Mutations in a nanobody designed against UPF0102 protein CL565_03180

Target, the bacterial UPF0102 protein CL565_03180: MRKSSYRTGLLAEAFAKWFLRAKGYRILAQRYKVRGGEIDIVASRGKVLAFVEVKARASKELAAYAITEKGKKRMTTAVKTWLMKHPEEARKVIRYDAMLIKLPFFIKHLDNAWMD

Starting nanobody (both chains numbered sequentially): QVQLVESGGGLVQPGGSLRLSCAASGIIGDILNMGWYRQAPGKQRELVARSYIGGSTDYADSVKGRFTISRDNDKSTVYLQMNSLKPEDTAVYYCNINTLNVRRFRFEESWGQGTQVTVSS

Predicted complex (target, then binder):
Amino acid sequence: MRKSSYRTGLLAEAFAKWFLRAKGYRILAQRYKVRGGEIDIVASRGKVLAFVEVKARASKELAAYAITEKGKKRMTTAVKTWLMKHPEEARKVIRYDAMLIKLPFFIKHLDNAWMD
Amino acid sequence: QVQLVESGGGLVQPGGSLRLSCAASGIIGDILNMGWYRQAPGKQRELVARSYIGGSTDYADSVKGRFTISRDNDKSTVYLQMNSLKPEDTAVYYCNINTLNVRRFRFEESWGQGTQVTVSS
């Protein structure tokens, strides 16, 4: 059970990276972790910088967009840290994206998933 | 909601100087960048200067060496020191801010109403 859950998450992130590369993105970081924060994938394409959260076994309902208050704080902390440490990337158009993955065949990439 | 109040515009002779200021209030979250754009009649709005989180800055090529962007100690006010002004600098100057709103979990962009700068003899 624990092994299966972790393995599903790792496979989902691998698929997410492959899918982003197929769309022309360059992966700048994966599993970026800082004190108090984390980001699943940081990717860029042209003038766009995307901070991507990968949701494996995601529901198609609004819950796929729900992030706990702790999760929001963790992601924003990591985003701030990334931007402070990568000034050339801070000049890009910044997006929060989500990737909903239900193995083996469902992949959905949502641009600007939280920037209405 | 973020509110931006611009000041410091006006009429000045070529070679003169002006200092624009933009005071931001109502900020929820963190400032990612603040800056100035300008738009002359019949032209597209263009970036003039921008200050980013972490301290780096950008300038339009046409203003490098003449304009300096800075921020006050509390970082809620951004300034544009404009020296050696030319008639080509005549435009409405707009303050722009981008913030990361943790409560709404989104990036938010806000614009000022603009301040006129006119360089004429």

All structures and binding effects described here are predicted by computation, and none is measured.

1. The nanobody mutations D58M/L100D are predicted to be damaging relative to the starting design, which remains the reference. In that design, D58 in CDR2 forms a salt bridge with target R91, and L100 in CDR3 rests against target T76. The variant cannot be placed reliably, but methionine gives up the charge pairing and aspartate replaces a nonpolar contact with a charge, so either may contribute.

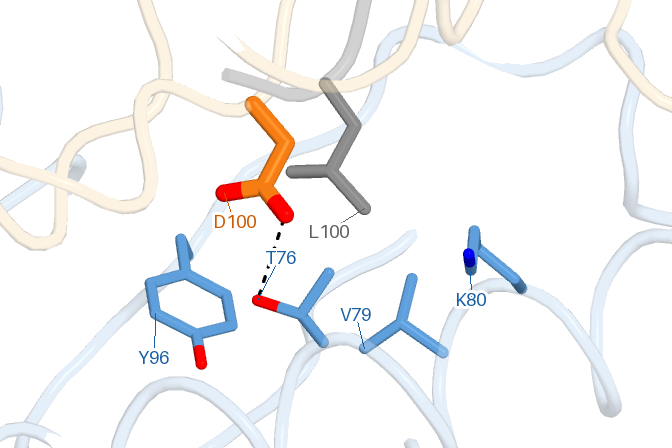
L100D beside target T76, V79, K80 and Y96, with the old side chain gray, the new one orange and the target's residues blue. In every panel, a dashed line is a polar contact in that particular model; some don't hold up in repeat predictions, and the text doesn't count them.

2. L32I/F107A is predicted to be strongly advantageous and becomes the reference. In CDR1, I32 keeps the contact with target L83 and adds target I94. In CDR3, A107 retains only I94 from the target patch of V79, I94 and Y96 that phenylalanine covers. Binder L100 gains target K80 and binder R104 pairs with target D116, while binder T57 loses a backbone hydrogen bond to target R91. Removing the ring may let CDR3 settle differently, although the two mutations cannot be credited separately.

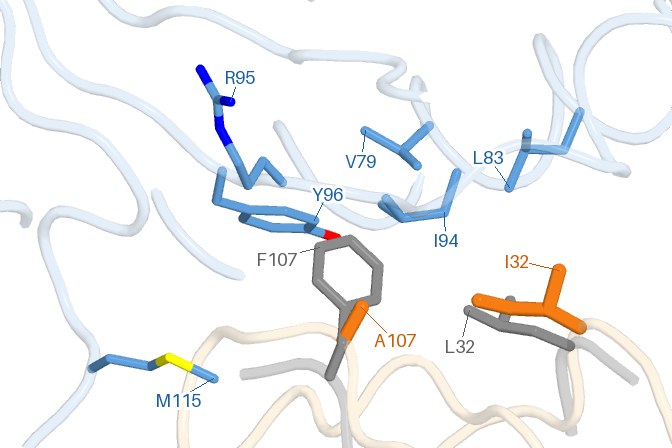
L32I/F107A among target V79, L83, I94 and Y96.

3. D58E/L100W is predicted to be severely damaging. Reference L100 fits among target T76, V79, K80 and Y96, where tryptophan may be too large. Glutamate keeps the charge that pairs binder D58 with target R91 but holds it one carbon further out. The variant has no dependable binding mode in which to check either effect.

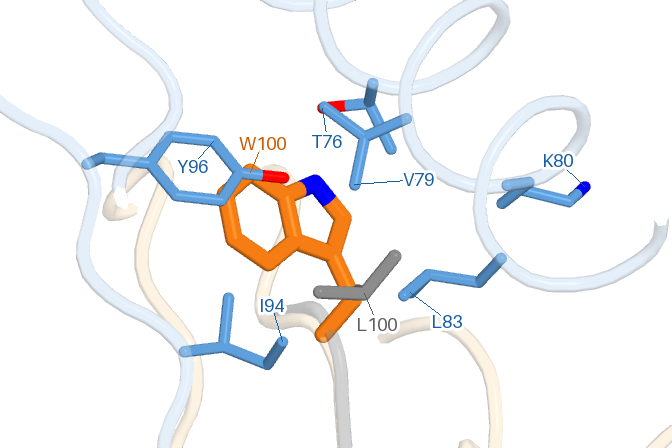
L100W overlaid on the reference pose, near target T76, V79, K80 and Y96.

4. For R103Y/F105H, the predicted effect is highly damaging. Binder R103 only grazes target K72, whereas binder F105 nestles against target I67, K72, M75, Y96 and W114. A smaller, more polar histidine plausibly suits this largely hydrophobic pocket poorly, though the variant's contacts are uncertain.

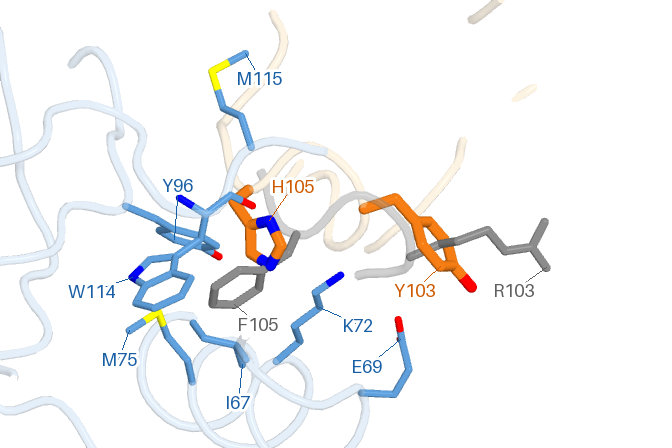
R103Y/F105H with target I67, K72, M75, Y96 and W114.

5. I53V/L100Y is also predicted to be very damaging, and yields no reliable complex. Valine shortens the side chain that lies against target L83 and M84. Tyrosine brings a large ring and a hydroxyl to the site that binder L100 occupies beside target V79. Lost packing and crowding are both possible causes.

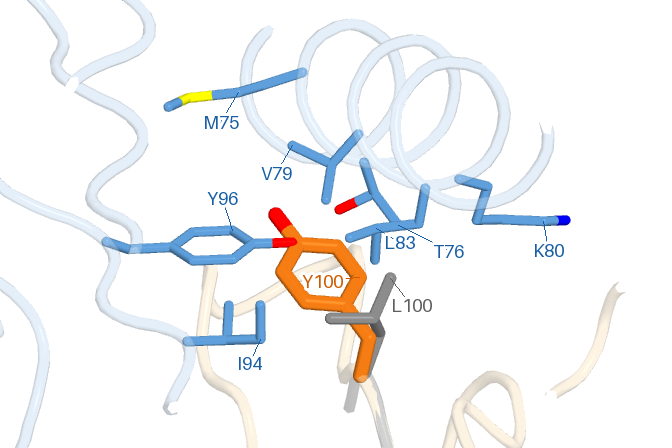
L100Y superimposed on the reference pose, beside target T76, V79, K80 and Y96.

6. The prediction for T57S/F105L is damaging. Neither threonine nor serine at binder position 57 makes a lasting target contact. L105 reaches the same five target residues as phenylalanine, and binder R103 gains a backbone hydrogen bond to target K72. These contacts do not explain the loss, although leucine may fill the pocket less fully than an aromatic ring.

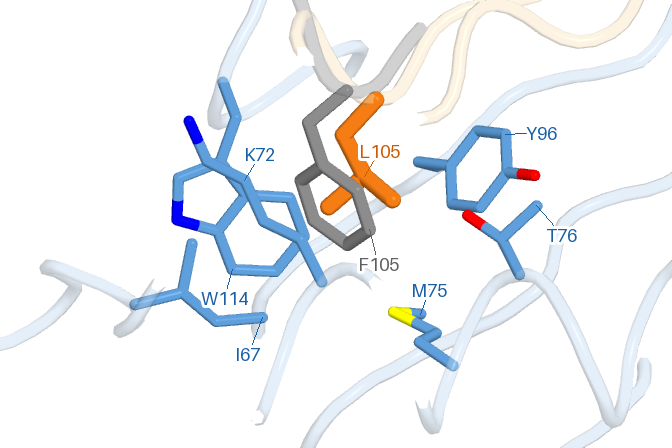
F105L among target I67, K72, M75, Y96 and W114.

7. N33W/R103E is predicted to be advantageous, and both mutations enter the reference. Before and after, binder position 33 only brushes target A90, as binder position 103 does target K72. Glutamate may be more favorable than arginine near that lysine, but the contacts offer no clear reason for the gain.

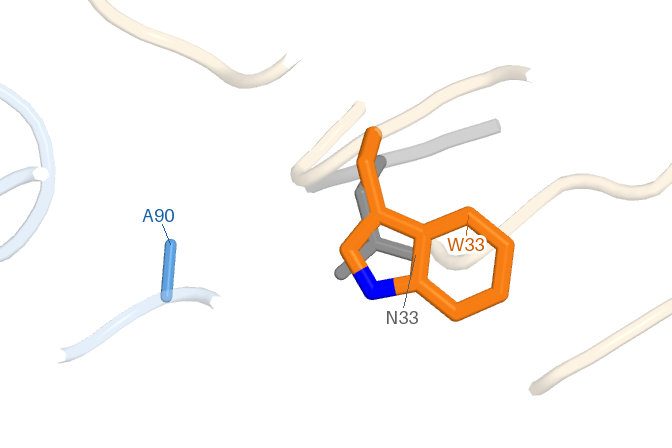
N33W next to target A90.

8. A strongly damaging effect is predicted for I32F/Y52L. In the reference, I32 sits against target L83 and I94, and Y52 against target A90 and R91. Phenylalanine may overfill the first site, while leucine removes a flat ring suited to lying along an arginine. Where the variant would sit is unresolved.

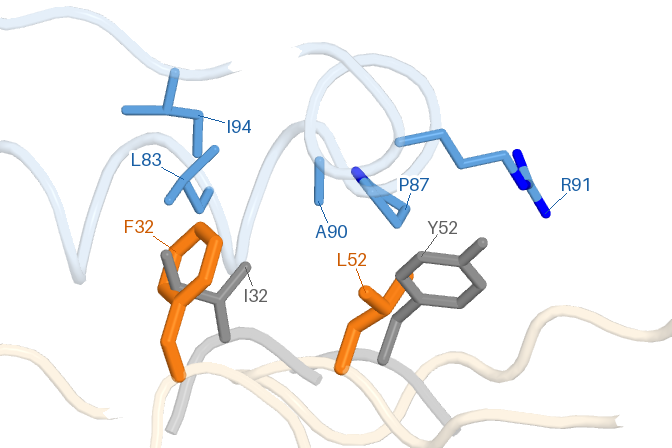
I32F/Y52L with target L83, A90, R91 and I94.

9. I53L/F105Y is predicted to be severely damaging, despite its conservative chemistry, and gives no trustworthy pose. Leucine shifts the branch point of the side chain that meets target L83 and M84. Tyrosine adds a hydroxyl to the ring held by target I67, M75, Y96 and W114, where it may lack room or a hydrogen-bond partner.

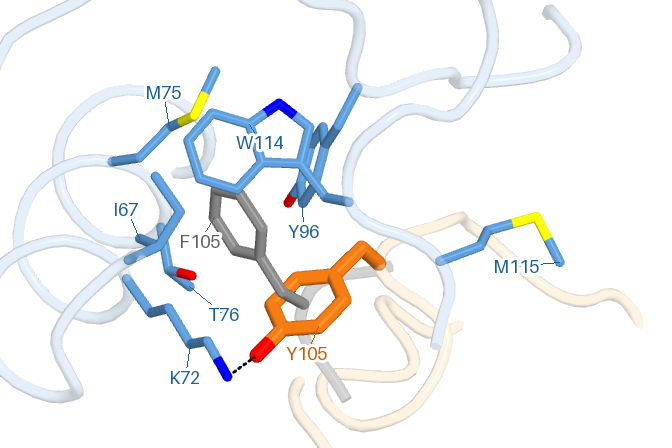
F105Y among target I67, K72, M75, Y96 and W114.

10. With L100F/R104Y, the predicted result is again highly damaging. Reference L100 contacts target T76, V79 and K80, while R104 now touches target W114 and D116 only lightly. The new contacts cannot be established. Crowding at position 100 would agree with trials 3 and 5, and losing a positive charge near target D116 may add to the cost.

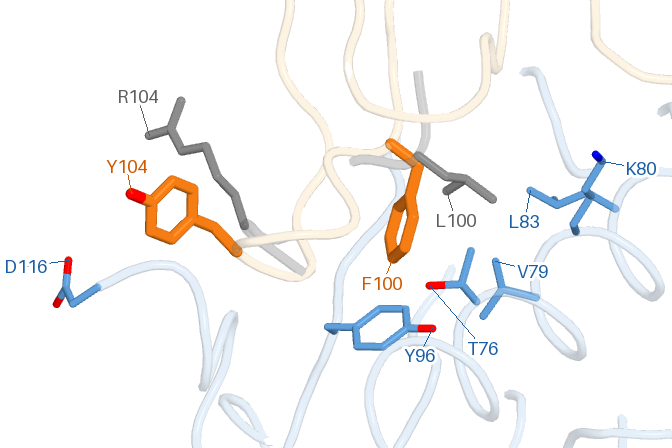
L100F/R104Y with target T76, V79, K80 and D116.

11. L100A/R106I is predicted to be very damaging. Binder R106 hydrogen-bonds to the backbone of target W114, lies against target M115 and forms a salt bridge with target D116. An isoleucine side chain can supply neither polar interaction, and alanine removes most of the surface that binder L100 offers to the target helix. Either loss could explain why no convincing complex emerges.

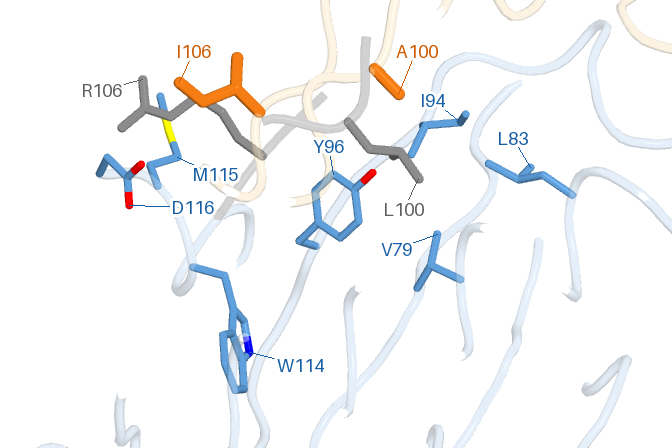
L100A/R106I with target V79, Y96, W114, M115 and D116.

12. The pair Y52R/G54F is predicted to be strongly damaging and leaves the binding mode undefined. Arginine replaces the ring that covers target A90 and R91, potentially bringing two positive charges together. Binder G54 makes only marginal contact with target M84, and phenylalanine there could clash or distort the CDR2 turn.

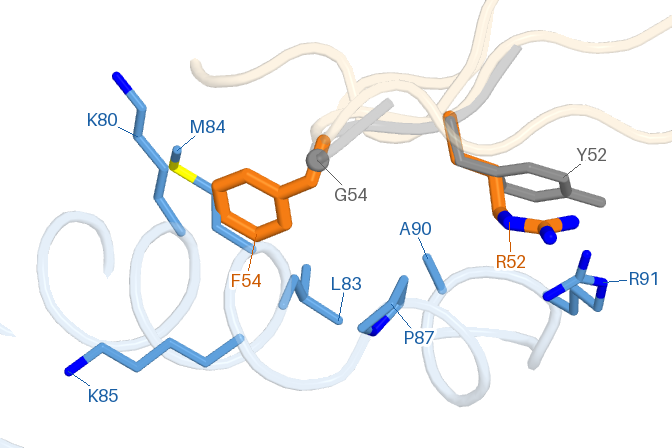
Y52R/G54F overlaid on the reference pose, near target M84, P87, A90 and R91.

13. S56A/F105R is predicted to be severely damaging. Binder position 56 stays at the fringe of target P87 and R91. R105 keeps four of phenylalanine's partners, loses target I67, and adds a salt bridge to target E53 and a hydrogen bond to the backbone of target G71. Binder D58 gains packing against target R91, but binder L100 and V102 lose target K80 and K73, respectively, and binder R106 loses its hydrogen bond to target W114. The new polar bonds apparently fail to repay the cost of burying a charge and loosening CDR3.

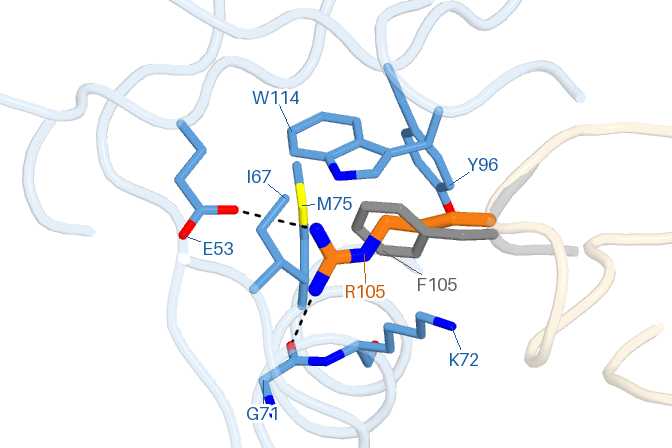
F105R with target E53, I67, G71, M75, Y96 and W114.

14. A damaging outcome is predicted for T57A/R106K. Alanine gives up a faint contact with target R91. K106 merely skims target M115, losing arginine's bonds to target W114 and D116, while binder I32 gains target A90. This suggests that positive charge alone cannot replace the reach and hydrogen bonding of arginine.

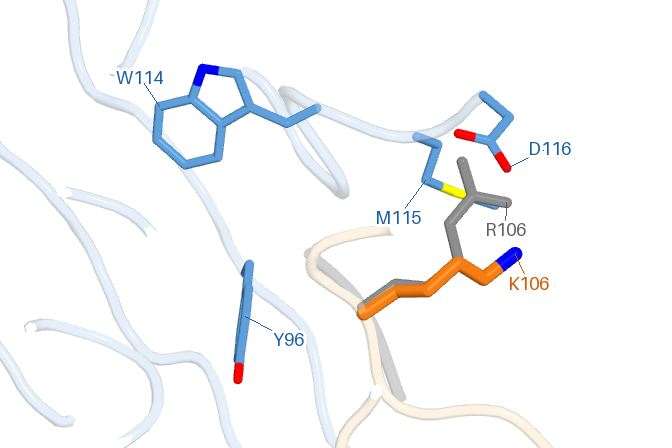
R106K beside target W114, M115 and D116.

15. D30V/Y52D is predicted to be highly damaging, with no reliable placement on the target. Valine cannot keep the salt bridge between binder D30 and target K80. Aspartate at position 52 could in principle pair with target R91, but it lacks the broad surface that tyrosine presents to target A90 and R91.

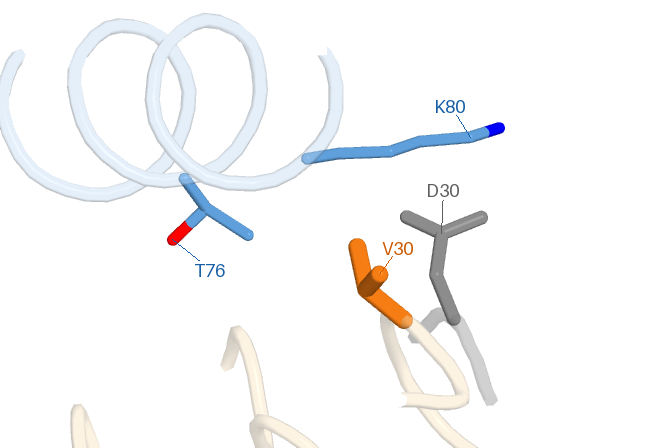
D30V superimposed on the reference pose, near target T76 and K80.

16. I28T/L100T is predicted to be advantageous and is carried forward as the reference. Binder position 28 has no persistent target contact in either form. Leucine's packing against target T76, V79 and K80 gives way to light contacts between T100 and target T76, V79 and Y96. Binder E103 gains a backbone hydrogen bond to target K72, and binder I32 trades target I94 for A90. The smaller T100 may let the loops reseat, or T28 may better suit a position outside the interface.

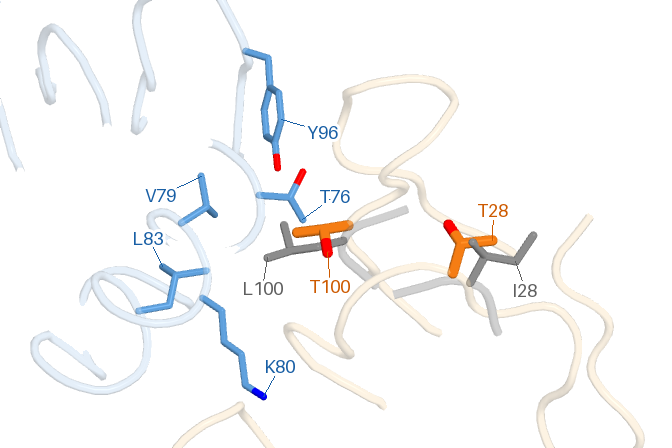
I28T/L100T with target T76, V79, K80 and Y96.

17. For D58Y/E103P, the prediction is strongly damaging, and the pose is uncertain. Tyrosine removes the charge that binder D58 pairs with target R91. Proline restricts the backbone and lacks an amide hydrogen, so it may disturb the bond between the backbone of binder E103 and target K72.

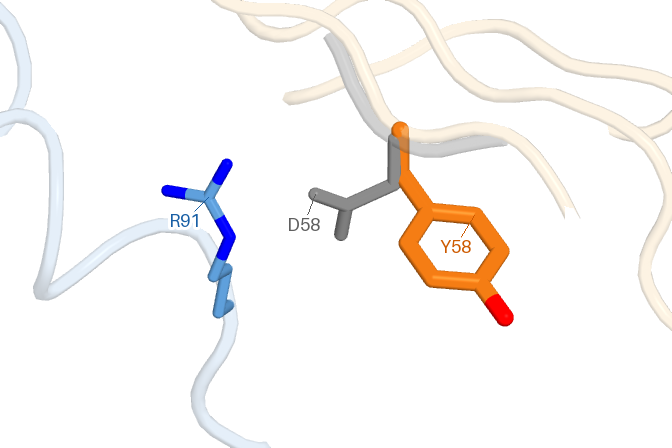
D58Y overlaid on the reference pose, next to target R91.

18. I32V/T100Y is predicted to be severely damaging. Valine trims the side chain that meets target L83 and A90, while tyrosine adds bulk where threonine lightly touches target T76, V79 and Y96. As with the other variants carrying an aromatic residue at position 100, no dependable complex results, which is consistent with crowding.

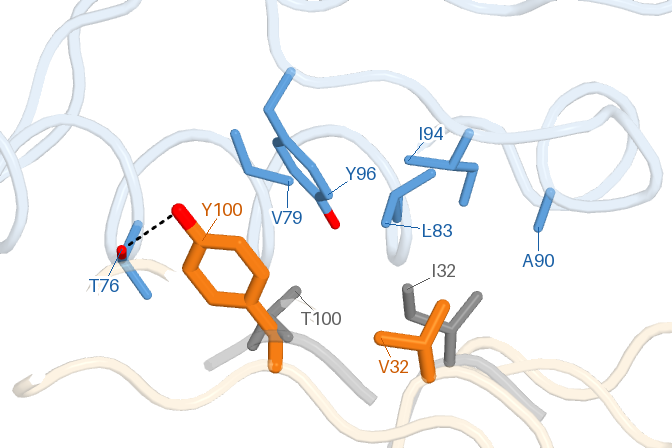
I32V/T100Y with target T76, V79, L83, A90 and Y96.

The best design overall comes from trial 16. It carries I28T/L32I/N33W/L100T/R103E/F107A, a combination predicted to be strongly advantageous over the start, and its interface is modelled with confidence.

Final nanobody: QVQLVESGGGLVQPGGSLRLSCAASGITGDIIWMGWYRQAPGKQRELVARSYIGGSTDYADSVKGRFTISRDNDKSTVYLQMNSLKPEDTAVYYCNINTTNVERFRAEESWGQGTQVTVSS

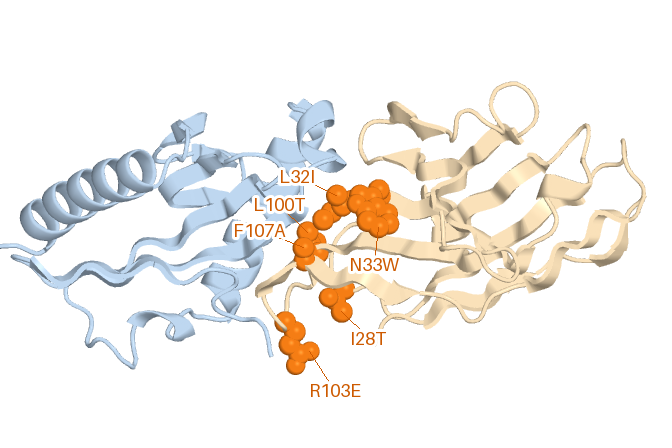
The final complex, with the target pale blue, the binder pale orange and the side chains that differ from the start as orange spheres.

Against this target, the predictions favor closely fitted hydrophobic contacts bordered by salt bridges, although every trial pairs two mutations and individual preferences are therefore inferred. In CDR3, phenylalanine at 105 suits the pocket of target I67, K72, M75, Y96 and W114. Binder V102 rests on target K73 and T76, the small A107 meets target I94, and the backbone of E103 bonds to target K72. In CDR1 and CDR2, isoleucines at 32 and 53 suit the surface around target L83, and tyrosine at 52 covers target A90 and R91. Binder D30 and D58 supply negative charge to target K80 and R91, respectively, while binder R104 and R106 pair with target D116.

At binder position 100, the predictions favor a moderately sized, uncharged residue, threonine or leucine, and variants with an aromatic residue, aspartate or alanine there all fare worse. They also argue against replacing binder F105 or Y52, reshaping the two isoleucines, putting proline at 103, or altering the salt-bridging residues, even by exchanging arginine for lysine at 106.